# Designing a minibinder against a high-potential iron-sulfur protein

The target is a high-potential iron-sulfur protein from Cellvibrionaceae, one of a family of small electron carriers. Its site combines a short helical stretch with several loops, including the C-terminal tail.

Target sequence: MKLSGIGAGLALIPVTNLAVAQAPVQVSPTDPQASALGYVEQSPQAASNCANCAQAKGDLSAEWVGCNIFPGKEVKAAGWCKVWSPRPQ

Starting 63-residue binder: PSVAAMLVADLREMVKEVKANPGDKKKRAGLKHTAKNMIKIFEDEGAPEEVIAEAKELLRELS

Modelled complex:
């Protein structure tokens, strides 16, 4: 016997979670904590950026990467800040 | 609530996670480096002494 999943109206809430619920949680250089750390979206140093930082997490090849310093948010992979630390090899 | 105090609260959570996983020496070493840099910023910018002292205590817990 198969389940006749009828009136599955519970699915329409996803519309509200598309852009708004998943709005980019991206750190801005003007955010108070980011500004205090000198965060920029384009690193002034060719060899050091958020993608190779000790605090980076998630998909390090993505344009926006997670950062432990900004829990629940992402930073620009090409960015940098004053607390950048090399990833231990 | 000062920005420095908010950053120390984040540091405290990161230290807690490192202590929960003591076998991960790489994560501990990376956090020590991050904490040292954070303390330098606090000192350079004149953060409250109590905030700096807490950050230094957290760094000591990683050693």
């Amino acid at each position: 016997m198969k389940l006749s999943g009828i009136g599955a109206g519970l699915a329409l809430i996803p519309v509200t979670n598309l852009a708004v619920a998943q709005a980019p949680v991206q750190v801005s250089p003007t955010d108070p904590q980011a500004s205090a750390l000198g965060y920029v979206e384009q690193s002034p140093q060719a060899a050091s950026n958020c993608a190779n930082c000790a605090q980076a997490k998630g998909d390090l090849s993505a344009e926006w990467v997670g950062c432990n310093i900004f829990p629940g948010k992402e930073v620009k992979a090409a960015g940098w800040c004053k607390v950048w630390s090399p990833r231990p090899q | 609530p000062s920005v420095a105090a908010m950053l120390v609260a984040d540091l405290r959570e990161m230290v807690k996670e490192v202590k929960a996983n003591p076998g991960d020496k790489k994560k501990r070493a990376g956090l020590k480096h991050t904490a040292k840099n954070m303390i330098k910023i606090f000192e350079d910018e004149g953060a409250p002494e109590e905030v700096i002292a807490e950050a230094k205590e957290l760094l000591r817990e990683l050693s």

The binder's first helix lies against target residues P32, Q33, L37, N68 and I69, while its second meets target Q55 and the stretch from K82 to Q89. All structures and effects here are computed, not measured, with each outcome resting on a prediction model's assessment of the interface. Each candidate is made from, and compared with, the working design, the best so far.

## 1. Position 33

Swapping H to E at position 33, in the binder's second helix, sharply decreases predicted affinity. The histidine hydrogen-bonds to target S85 and rests against S85 and P86. The candidate cannot be docked reliably, so we can only infer that a carboxylate is a poor substitute for a ring on this uncharged patch.

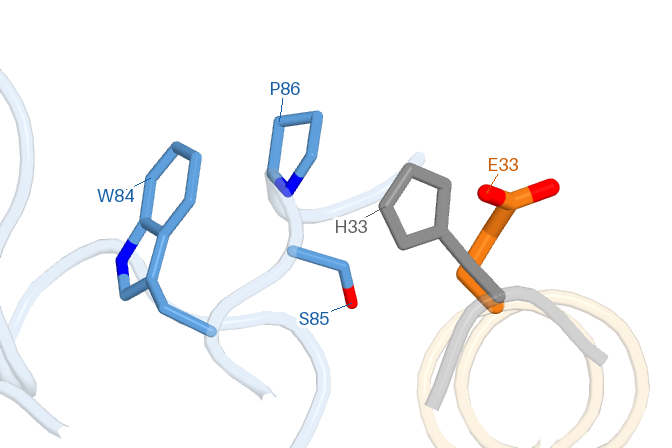
H to E at position 33, with the old side chain gray, the new one orange, and target W84, S85 and P86 blue. These views use one predicted model apiece and draw its polar contacts as dashes; the description keeps to bonds found in a majority of the models.

## 2. Positions 26 and 31

K to E at position 26 with L to I at position 31 scores far below the starting design. Binder K26 lies along target P88 and Q89, hydrogen-bonding to the latter's backbone, whereas L31 only grazes target Q55. Reversing the charge beside the target's C-terminus is a plausible problem, but no dependable complex emerges and the swaps are not separated.

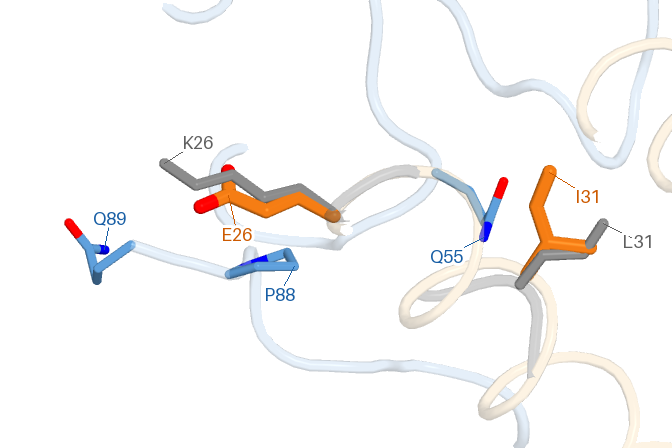
K to E at position 26 and L to I at position 31, overlaid on the earlier pose beside target Q55, P88 and Q89.

## 3. Position 10

With D to N at position 10, in the first helix, predicted affinity increases greatly. The aspartate hydrogen-bonds to target Q33; the asparagine instead bonds to the backbone of target I69 and sits against P71. Unlike a carboxylate, an amide can donate hydrogen bonds and is relatively cheap to bury, which probably suits this loop. This becomes the working design.

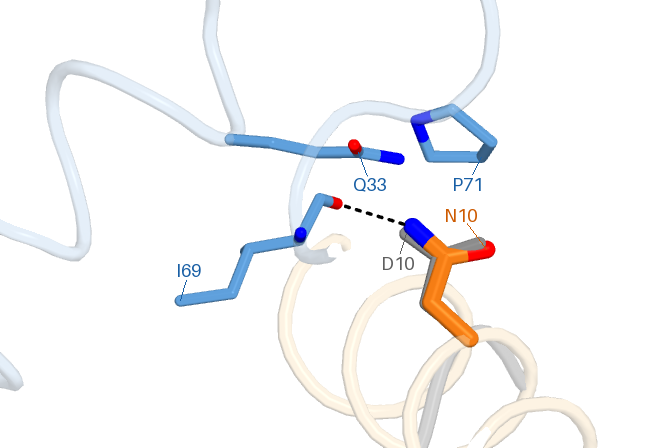
D to N at position 10, with target Q33, I69 and P71.

## 4. Positions 10 and 26

Combining N to Y at position 10 with K to Q at position 26 is expected to hurt badly. The tyrosine hydrogen-bonds to target Q55 and touches N68 and I69, but gives up the I69 backbone bond and the P71 contact. The glutamine keeps target P88 and loses Q89. Either swap could be responsible.

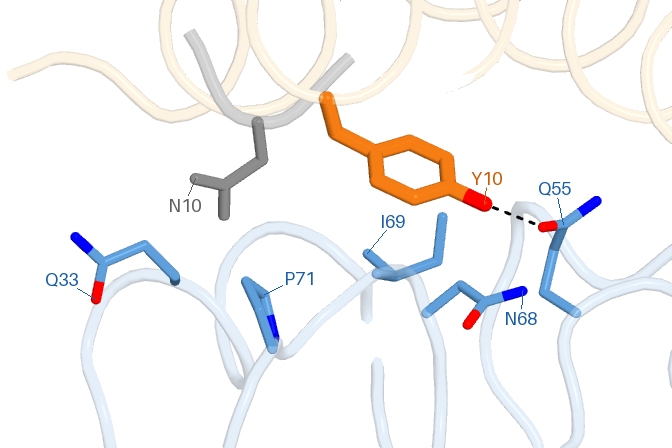
N to Y at position 10, among target Q55, N68, I69 and P71.

## 5. Position 34

T to Q at position 34 is predicted to weaken binding severely. This second-helix threonine hydrogen-bonds to target Q55 and S85, nestles against Q55 and V83, and bonds to S85 again through its own backbone. The candidate has no trustworthy placement; glutamine is probably too long for this tight network.

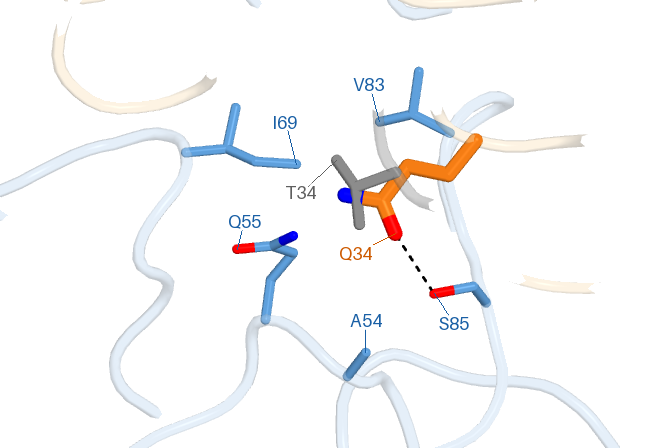
T to Q at position 34, facing target Q55, V83 and S85.

## 6. Positions 14 and 37

This candidate carries M to Q at position 14 and N to I at position 37, and scores far below the working design. Binder Q14 keeps target N68 but loses I69. Binder I37 still touches target V83, but its side chain cannot replace asparagine's hydrogen bond to the W84 backbone. Two neighboring bonds to target S85 also disappear, suggesting that the pair of swaps loosens the second helix.

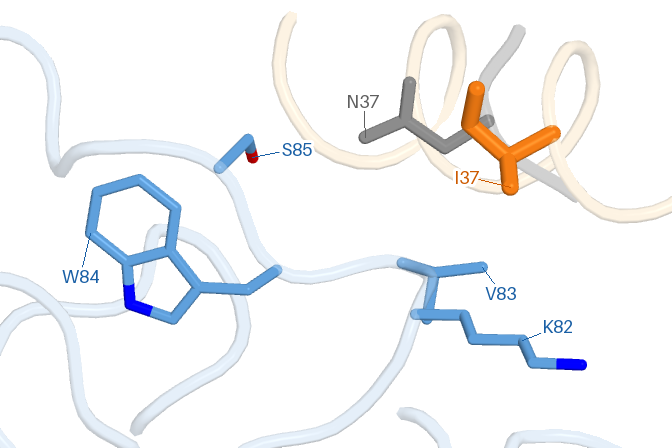
N to I at position 37, alongside target K82 through S85.

## 7. Position 3

Predicted affinity decreases steeply with V to Y at position 3. At the start of the first helix, valine fits against target P32 and Q33. Tyrosine meets target A36 instead, and binder L7 loses target Q33, as though the larger ring displaces this end of the helix.

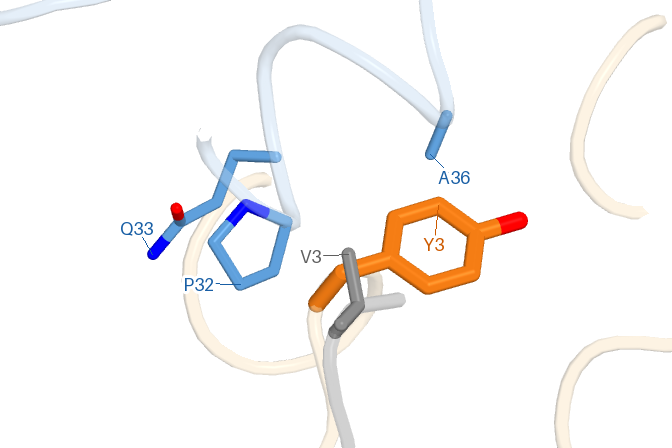
V to Y at position 3, near target P32, Q33 and A36.

## 8. Positions 10 and 14

N to D at position 10 plus M to R at position 14 is expected to hurt greatly. The swaps replace both binder residues touching target I69, and the resulting pose is uncertain. Restoring aspartate undoes candidate 3, which could alone explain the drop, so arginine's share is unknown.

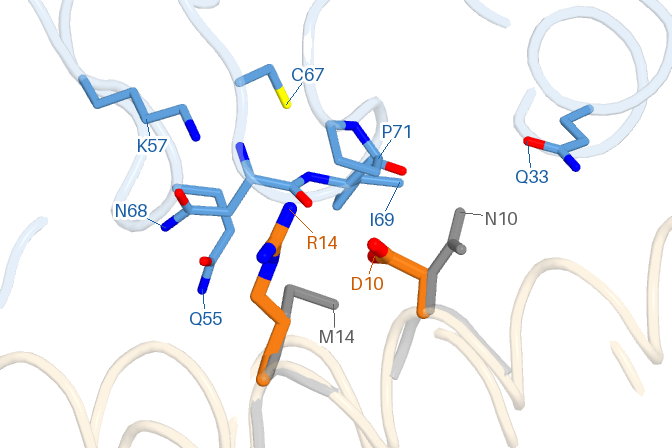
N to D at position 10 and M to R at position 14, superposed on the earlier pose near target N68, I69 and P71.

## 9. Position 10

On its own, N to Y at position 10 scores far below the working design. Tyrosine again reaches target Q55 while forfeiting the I69 backbone bond and P71, and contacts shift along both helices. This swap is therefore enough for a large loss like candidate 4's, apparently because the loop prefers a compact amide.

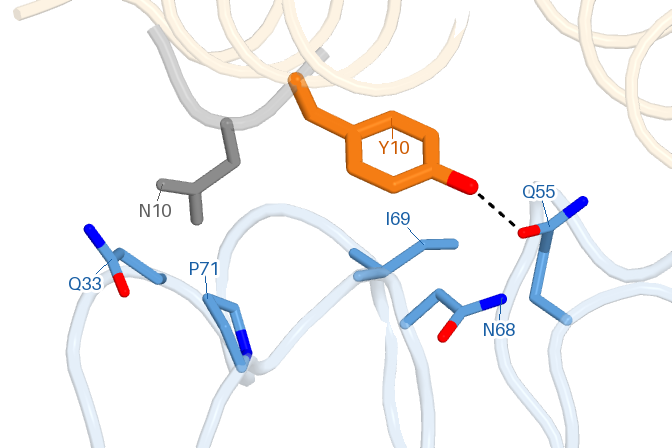
N to Y at position 10, with target Q33, Q55, N68, I69 and P71.

## 10. Position 26

K to N at position 26 is predicted to weaken binding. Lysine spans target P88 and Q89, while asparagine reaches only P88. Binder T34 gains a hydrogen bond to the target V83 backbone, but that seemingly does not repay the shorter reach along the tail.

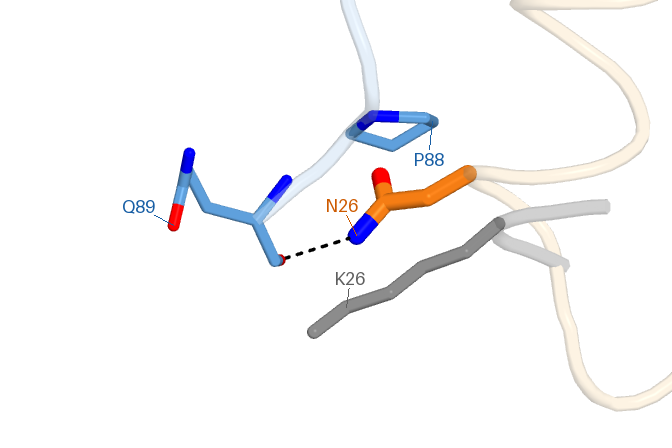
K to N at position 26, beside target P88 and Q89.

## 11. Positions 6 and 14

Together, M to N at position 6 and M to F at position 14 greatly decrease predicted affinity. Binder N6 retains the contact with target Q33, while F14 keeps target N68 but loses I69. On the second helix, H33 parts from target P86 and N37 loses its bond to target W84. The rigid ring may shift the binder, though either swap could contribute.

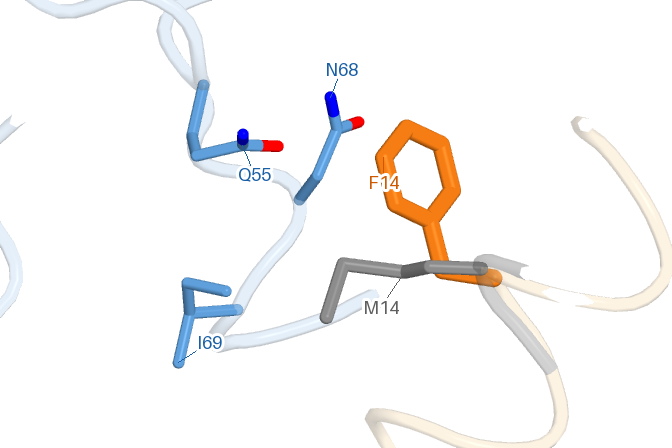
M to F at position 14, near target Q55, N68 and I69.

## 12. Positions 3 and 14

Pairing V to P at position 3 with M to L at position 14 is predicted to strengthen binding. The contacts do not explain it: proline keeps target P32 but drops Q33, and leucine keeps target N68 but drops I69. Proline is often comfortable in a helix's first turn, and leucine is less flexible than methionine, so either might help. Both swaps join N10 in the working design.

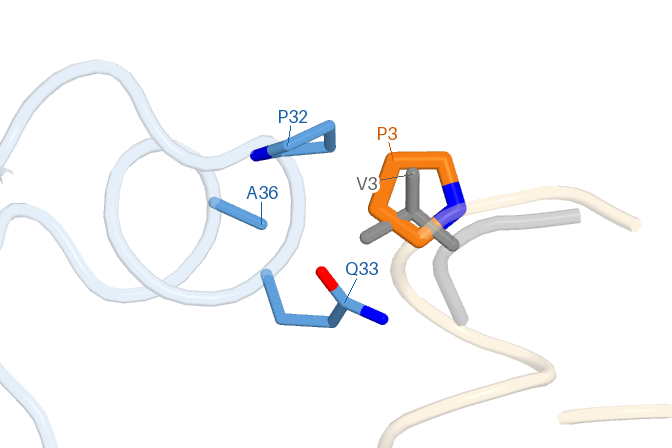
V to P at position 3, with target P32, Q33 and A36.

## 13. Positions 7 and 14

L to D at position 7 with L to H at position 14 scores far below the new working design. Binder L7 normally leans on target Q33 and L37, and binder L14 on target N68. The candidate's placement is unreliable. A charge against hydrophobic target L37 is likely costly, but histidine may share the blame.

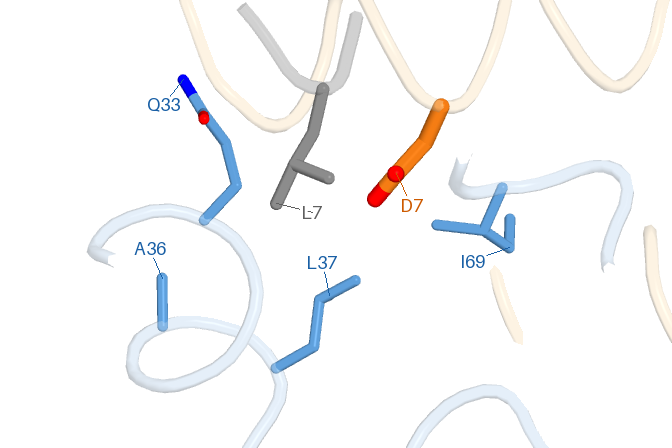
L to D at position 7, among target Q33, A36, L37 and I69.

## 14. Position 3

The swap of P to M at position 3 is expected to hurt severely. Methionine keeps target P32 and adds Q33, yet binder L7 loses target Q33 and binder H33 loses its hydrogen bond to target S85. As with tyrosine, extra bulk here seems to disturb contacts elsewhere.

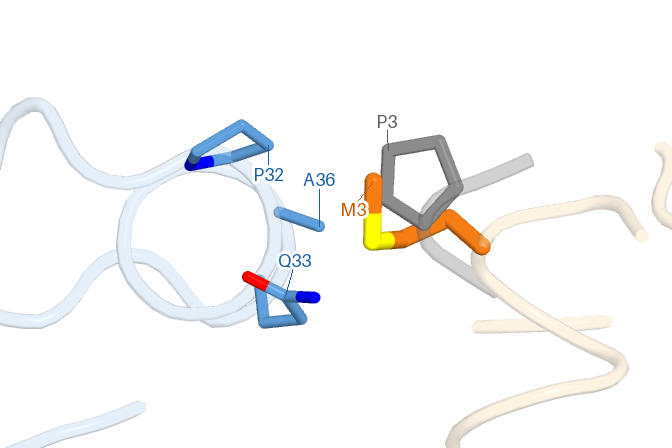
P to M at position 3, beside target P32, Q33 and A36.

## 15. Position 34

With T to R at position 34, predicted affinity decreases sharply. No convincing pose remains once threonine's side-chain bonds to target Q55 and S85 are removed. Arginine and glutamine can both hydrogen-bond, so their shared result suggests that this position needs a short side chain as well as a polar one.

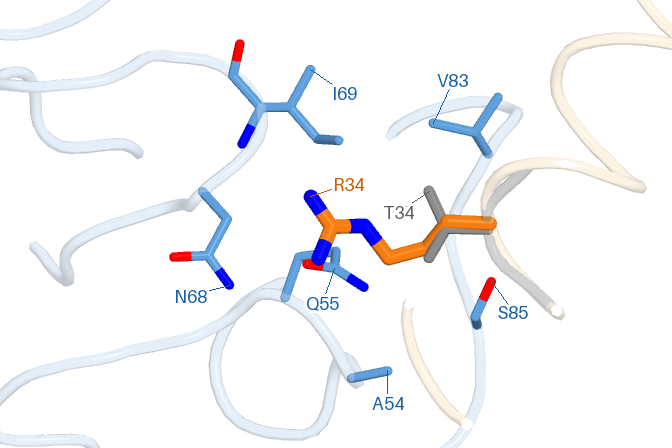
T to R at position 34, laid onto the earlier pose with target Q55, V83 and S85.

## 16. Positions 7 and 10

L to N at position 7 and N to K at position 10 are together predicted to weaken binding greatly. The binder docks differently: K10 touches target V83 and bonds to the W84 backbone, while binder N7 merely brushes target Q55, V83 and S85. Without leucine on target L37 and asparagine on the I69 loop, the first helix presumably has too little holding it in place.

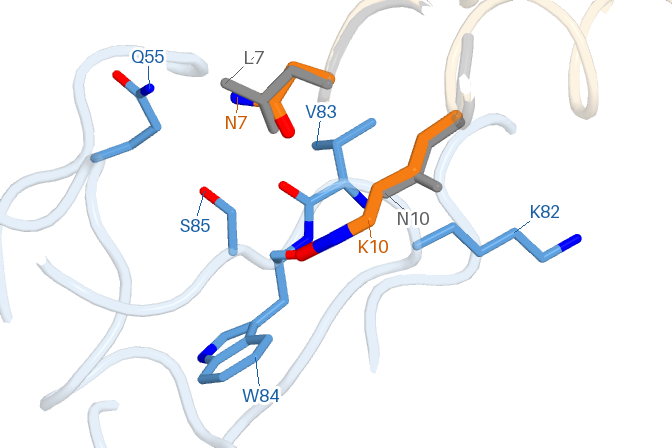
L to N at position 7 and N to K at position 10, with the old binder laid onto the new pose near target Q55, V83, W84 and S85.

## 17. Position 41

I to V at position 41, in the second helix, increases predicted affinity. Both side chains rest against target K82, so the contacts offer no clear reason. Being one carbon smaller may let valine fit more easily beside the lysine's aliphatic stem. The swap is kept.

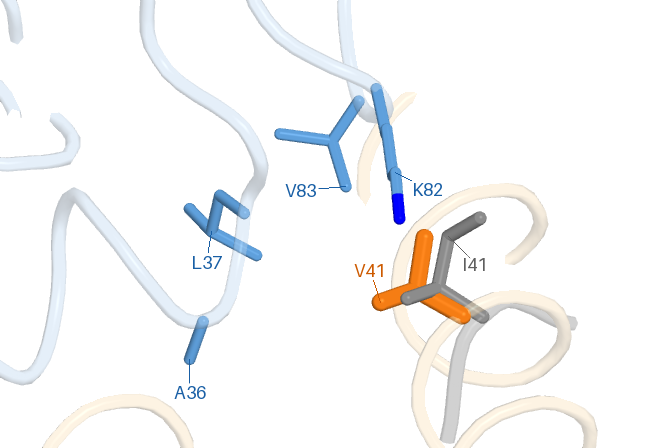
I to V at position 41, with target A36, L37, K82 and V83.

## The resulting design

Candidate 17 is the best overall, with predicted affinity far above the start and a confidently modelled interface. It carries V to P at position 3, D to N at position 10, M to L at position 14 and I to V at position 41.

Final sequence: PSPAAMLVANLRELVKEVKANPGDKKKRAGLKHTAKNMIKVFEDEGAPEEVIAEAKELLRELS

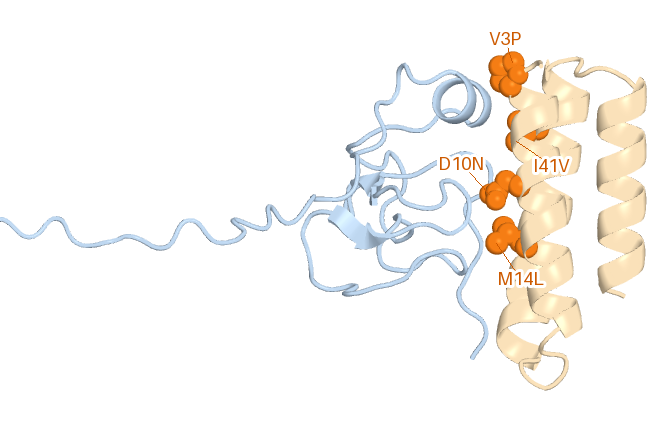
The final complex, with the target pale blue, the binder pale orange, and side chains that differ from the start as orange spheres.

## What this target wants from a binder

On the binder's first helix, the predictions favor a compact, neutral amide at position 10, where asparagine ends up bonding to the backbones of target N68 and I69. They prefer proline or valine at position 3, and leucines at positions 7 and 14, although those two positions change only in paired swaps.

On the second helix, they favor threonine at position 34, bridging target Q55 and S85, and histidine at position 33 against target S85 and P86. Position 26 does best with lysine reaching along the target's tail, and position 41 with valine beside target K82. Binder N37 bonds to the target W84 backbone and binder E45 forms a salt bridge with target K82, though neither is tested alone.

The predictions argue against bulk at positions 3, 10 and 34, acids at positions 10 and 33, and shortening position 26. Above all, they favor small polar groups matched to the target's loops over larger side chains that gain new contacts at the expense of existing ones.